# Substitutions in a minibinder against glutaredoxin arsenate reductase

The target is glutaredoxin arsenate reductase from Cyanobacteriota.

Target sequence: MKKVMFVCRRNSCRSQMAEGLAKTLGKGKINVTSSGLEASRVHPTAVKVMSEIGIDISNQTSDSLSDFKADDYDVVISMCGCGTSLPSEWVTQEVFEDWELDDPDGQPIETFHRVRDEIKEQVAKLIDRLS

Starting binder: QSEEERVERMARRRLRRIKKYDYTLEQHAREKLGEEAARRMSKAELEELLLDYLKRQVRRKLRRQQ

A model of the two together, with the target as the first chain:
Amino acid sequence: MKKVMFVCRRNSCRSQMAEGLAKTLGKGKINVTSSGLEASRVHPTAVKVMSEIGIDISNQTSDSLSDFKADDYDVVISMCGCGTSLPSEWVTQEVFEDWELDDPDGQPIETFHRVRDEIKEQVAKLIDRLS
Amino acid sequence: QSEEERVERMARRRLRRIKKYDYTLEQHAREKLGEEAARRMSKAELEELLLDYLKRQVRRKLRRQQ
Repeated sequence: MKKVMFVCRRNSCRSQMAEGLAKTLGKGKINVTSSGLEASRVHPTAVKVMSEIGIDISNQTSDSLSDFKADDYDVVISMCGCGTSLPSEWVTQEVFEDWELDDPDGQPIETFHRVRDEIKEQVAKLIDRLS
Repeated sequence: QSEEERVERMARRRLRRIKKYDYTLEQHAREKLGEEAARRMSKAELEELLLDYLKRQVRRKLRRQQ
């Protein structure tokens, strides 16, 4: 079973939504973790927009990428265009993609909805490529 | 098709993907050899350093799956 790491800068919005979506859509197919270049907290608006599609992320945690070993992972997804900020061991994994999604933090809820839906589409495609 | 040929193919496929991110070649060398040494390397030398690393990663992964 492929181990997947979703990374953004603060592990607050994009990577949290990606974790929730990937755990749901990829259940039984992939093992999912998320982290940030810096740890922070799960954004309340991310929790809200995810609950609107029936996915509860309120108990997910925000963690630093430095707490994980790159060797434990097969697939690494940067949400933020931050591949140049990651240690090379993370970008050299079997699969690395940089999705370069807009940061919804500090934006209206409509931006969270749009970014959530973009993440859902990308996660579904990723799971299909991994199958 | 030998295991080594498979390792080479897998590592080169990964290298081609990584070259889309040219910055990663230099970053890998800086992490392994230091800023000054990496700055003196040609692109071909940077690629070879990374390719050797990727072959090791691929071999480790194949052993874990066996």

All structures and binding outcomes here are computed predictions rather than laboratory measurements.

## Candidate 1

Checked in silico, R17N + T24I looks like a large upgrade and becomes the incumbent. On the binder's helix 2, T24 rests against target V91, whereas isoleucine reaches F96 as well. Binder position 17 only grazes target E94 either way, while binder Y21 and Q27 gain hydrogen bonds to the target backbone. A better hydrophobic fit at 24 is plausible, though neither substitution is tested alone.

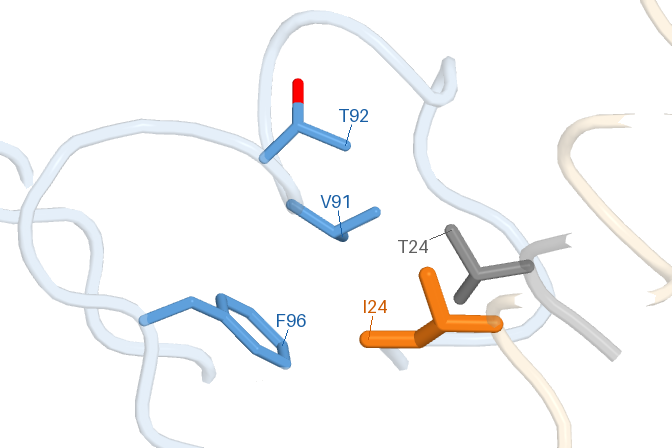
T24I beside target V91, T92 and F96, with the old side chain gray, the new one orange and target residues blue. The close-ups each come from a single predicted structure, whose polar contacts are dashed; some don't hold up in repeat predictions, and the text doesn't count them.

## Candidate 2

The I18V + K32T + R60K variant is predicted to perform on par with the incumbent, which stays. Valine at 18 still touches target T92, lysine at 60 preserves the salt bridge to target D71, and position 32 has no lasting contact either way. The conservative changes seem tolerated, even though binder Y53 and L54 come off target T92.

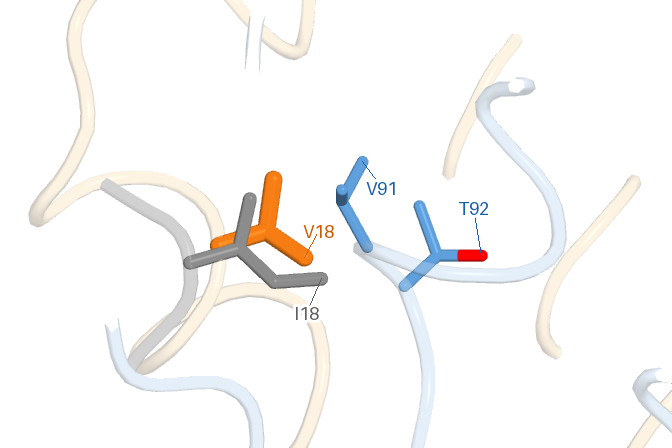
I18V next to target V91 and T92.

## Candidate 3

Against the incumbent, Y23L + H28W + K61Y is predicted to give a much poorer binder. In the binder's loop, Y23 covers target G83 and T84 and hydrogen-bonds to D98; leucine merely brushes T84. Tryptophan at 28 touches target S88 but loses histidine's hydrogen bond, and tyrosine at 61 gives up bonds to target Y73 and Q93. Any of these losses could matter.

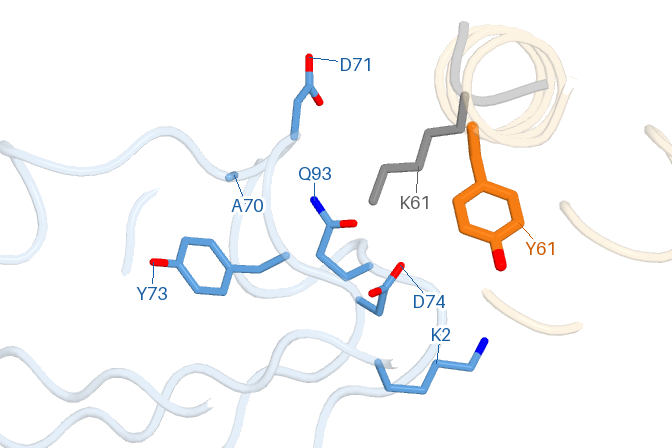
K61Y among target D71, Y73, D74 and Q93.

## Candidate 4

In silico, D22E + Q57N + K61R looks like a downgrade. On the binder's helix 4, shortening Q57 to asparagine removes its hydrogen bond to target T92, while position 22 stays off the interface. Arginine at 61 adds salt bridges to target D71 and D74, so the contacts do not readily explain the decline, unless reach at 57 matters more.

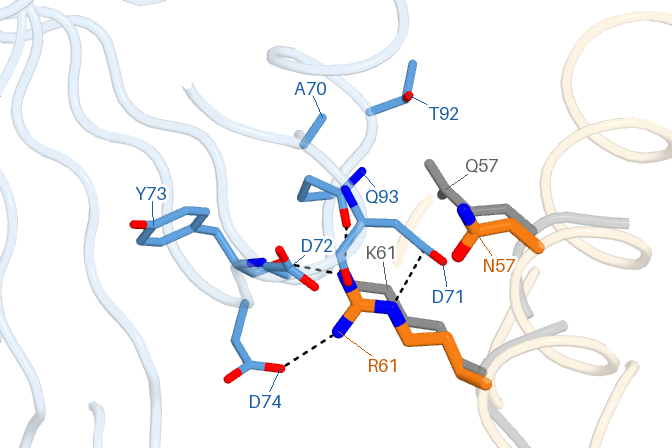
K61R and Q57N near target D71, D74, T92 and Q93.

## Candidate 5

Against the target, Y23S + Q57H + R64K is expected to perform far worse than the incumbent. Beforehand, binder Y23 engages target G83, T84 and D98, binder Q57 bonds to target T92, and binder R64 holds target D71 and D72. The variant cannot be placed reliably on the target, so there are no new contacts to interpret.

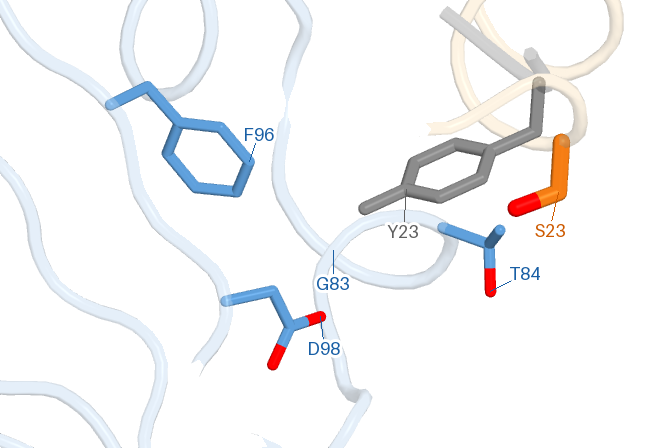
Y23S with target G83, T84, F96 and D98.

## Candidate 6

Q27K + Q57R + Q65E is predicted to make a better binder, and all three substitutions carry forward. Where binder Q57 bonds only to target T92, arginine adds a salt bridge to target D71 and hydrogen bonds to Q93 and the E89 backbone. Lysine at 27 keeps glutamine's bond to the target's L86 backbone and trades the one at G83 for T84. Position 65 remains out of contact. Long, positive donors probably suit these carbonyls and the carboxylate, but their contributions cannot be separated.

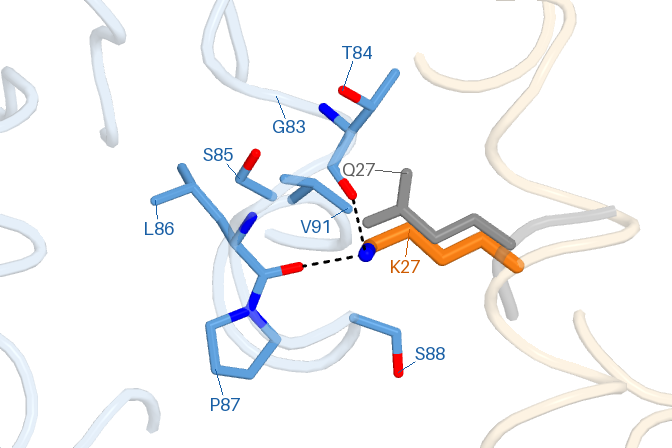
Q27K beside target G83, T84, L86 and S88.

## Candidate 7

Checked computationally, R14H + K27T + E31N looks like a severe downgrade. In the incumbent, R14 on helix 1 lies along target T92 to E94, while binder K27 and E31 hydrogen-bond along the target's T84 to S88 stretch. All three replacements are shorter and may fall out of reach, but no dependable bound structure emerges to confirm that.

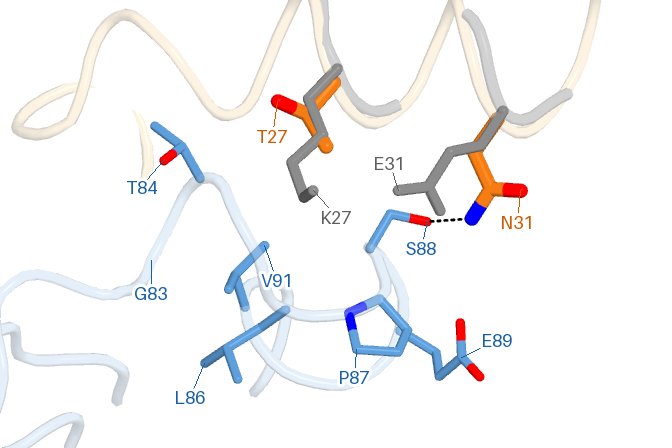
K27T and E31N with target T84, L86, P87 and S88.

## Candidate 8

The I18A + Y21F + Y23W variant is predicted to outperform the incumbent and replaces it. Tryptophan at 23 keeps tyrosine's contacts with target G83 and T84 and extends to V91 and F96. Phenylalanine at 21 stays on target F96 but loses E97 and D98, and alanine at 18 no longer reaches target T92. The broader ring's coverage of the hydrophobic patch may outweigh those losses.

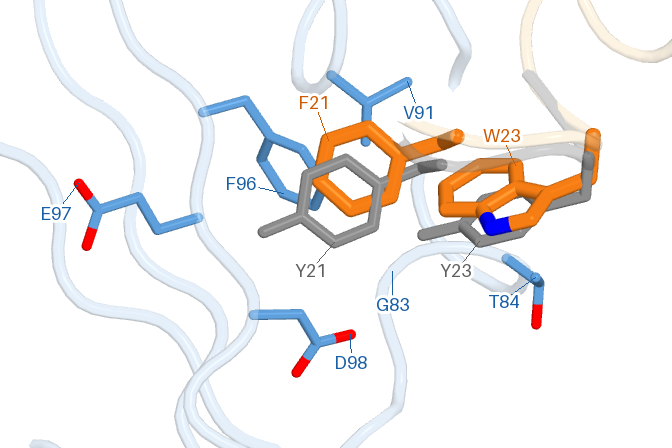
Y23W and Y21F with target G83, T84, V91, F96 and D98.

## Candidate 9

Against the incumbent, R14M + K27A + E31H is predicted to leave a far poorer binder. Methionine at 14 only skims target Q93 and E94, where arginine sat closely. Alanine at 27 cannot supply lysine's hydrogen bonds, and histidine at 31 loses glutamate's hold on target P87 and S88. Helix 2 appears to shed much of its polar anchoring.

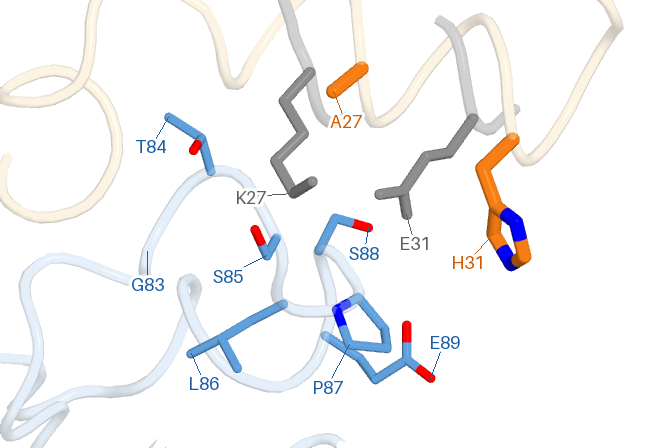
E31H and K27A along target T84 to E89.

## Candidate 10

Modelled on the target, E31Y + L54V + R60L looks like a downgrade. Binder E31 hydrogen-bonds to both the backbone and side chain of target S88, whereas tyrosine finds no stable partner. Leucine at 60 forfeits the salt bridge to target D71, and position 54 remains marginal against target T92. The lost polar contacts are the likely cost.

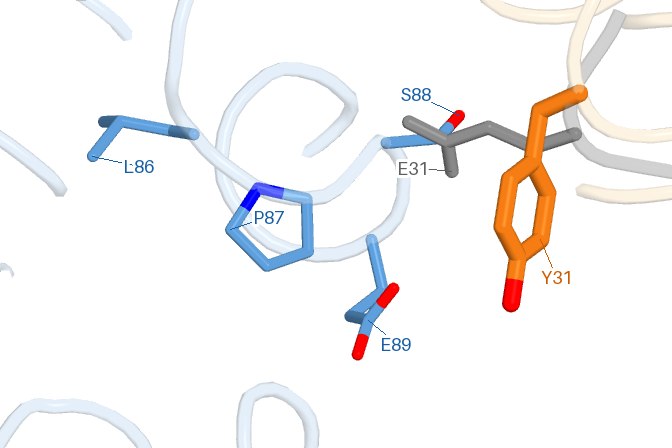
E31Y beside target P87, S88 and E89.

## Candidate 11

The E31H + K61N variant is computed to perform far worse than the incumbent. Histidine at 31 hardly meets target S88, and asparagine at 61 loses the salt bridge to target D74. Removing binder E31 should ease repulsion from target E89, but any such relief seems too small to offset both losses.

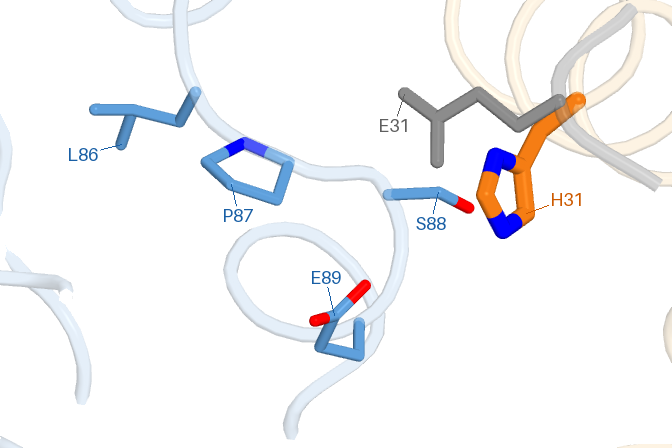
E31H near target P87, S88 and E89.

## Candidate 12

I24R + L54V + R57Q is predicted to leave the binder much weaker than the incumbent. Glutamine at 57 retains bonds to target E89 and T92 but loses A70, D71 and Q93. Arginine at 24 gains a backbone bond to target V91, though its charge may sit poorly by that hydrophobic patch. Closer contact between binder V54 and target T92 does not rescue the combination.

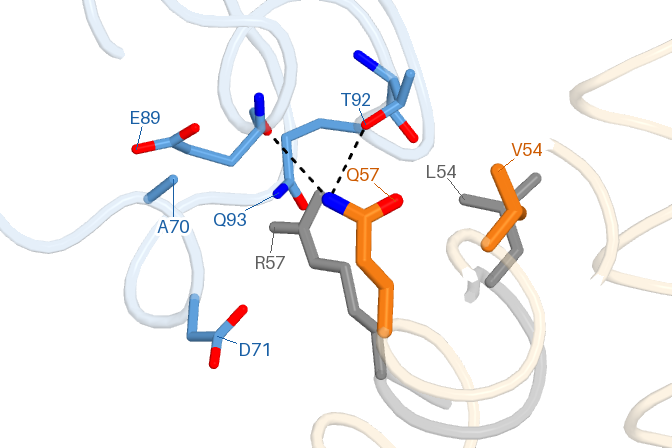
R57Q and L54V with target A70, D71, E89, T92 and Q93.

## Candidate 13

Checked in silico, R13V + K27G + R57E looks like a large downgrade. Glutamate at 57 replaces arginine's network with a negative charge beside target D71, presumably turning attraction into repulsion. Glycine at 27 loses the bonds to target T84 and L86 and may also loosen helix 2. Binder position 13 has no persistent contact in either form.

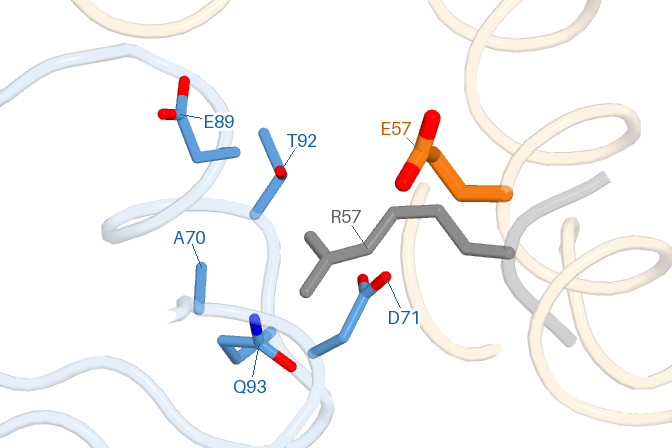
R57E among target D71, E89, T92 and Q93.

## Candidate 14

Against the target, K27M + E31G is expected to fare far worse than the incumbent. Methionine at 27 nestles against target T84, S88 and V91 but cannot donate lysine's hydrogen bonds. Glycine at 31 abandons target P87 and S88, and binder H28 also loses its bond to that serine. Packing alone seems a poor replacement for this polar network.

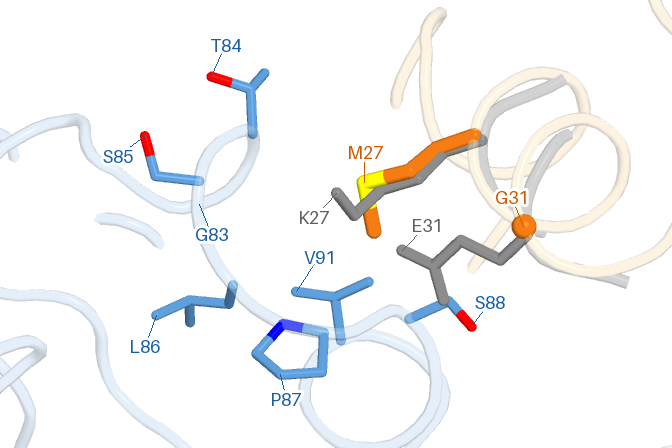
K27M and E31G with target T84, L86, P87, S88 and V91.

## Candidate 15

Relative to the incumbent, R14S + F21V + W23T is predicted to yield a much poorer binder. Threonine at 23 loses tryptophan's whole footprint, although valine at 21 touches target V91 and F96. Serine at 14 only grazes target T92 and E94. The unchanged binder R57 also lets go of target A70, D71 and Q93, suggesting that the binder shifts.

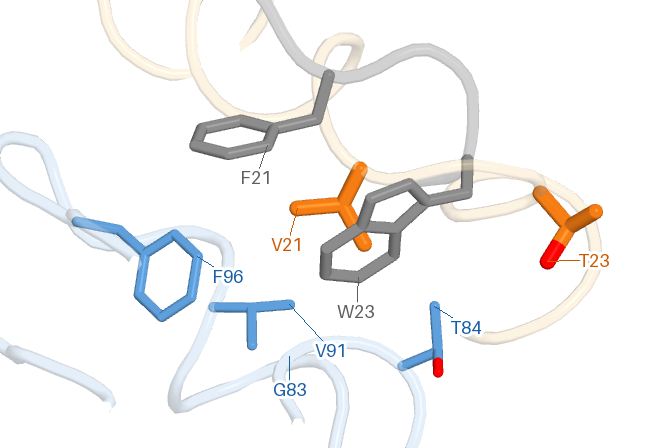
F21V and W23T beside target G83, T84, V91 and F96.

## Candidate 16

In silico, F21Y + R57L looks like a downgrade. Tyrosine at 21 stays on target F96 and recovers the bond to the D98 backbone. Leucine at 57, however, makes none of arginine's polar contacts and scarcely reaches target D71, which probably costs more than the hydroxyl returns.

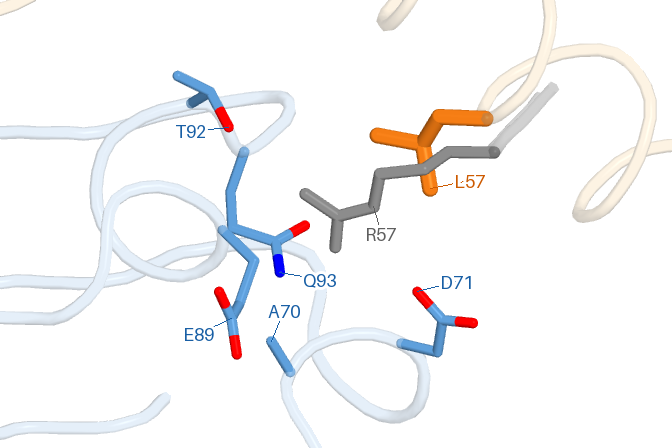
R57L near target A70, D71, E89, T92 and Q93.

## What the target wants

The best design is candidate 8, predicted to bind far better than the start. It carries R17N + I18A + Y21F + Y23W + T24I + Q27K + Q57R + Q65E.

Final binder: QSEEERVERMARRRLRNAKKFDWILEKHAREKLGEEAARRMSKAELEELLLDYLKRRVRRKLRREQ

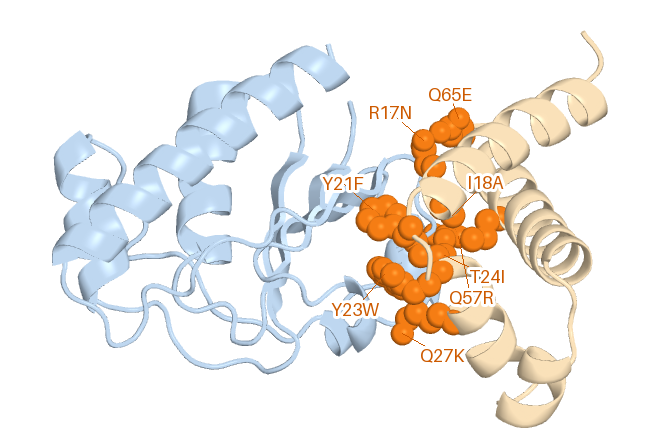
The final complex, with the target pale blue, the binder pale orange and side chains changed from the start as orange spheres.

Because substitutions always come in groups, preferences at single positions are inferences. The predictions favor hydrophobic cover over target V91 and F96, supplied by an aromatic ring at binder position 21, tryptophan at 23 and isoleucine at 24.

Along the target's T84 to S88 stretch, they favor hydrogen bonding from binder K27, H28 and E31. On helix 4 they favor positive charge facing target D71 and D74, especially binder R57, supported by K61 and either arginine or lysine at 60. Binder R14, lying against target Q93 and E94, also seems worth keeping.

The predictions disfavor combinations that remove the ring at 23, put charge at 24, strip the long donor from 27, replace glutamate at 31, neutralize 61, or make 57 shorter, hydrophobic or acidic.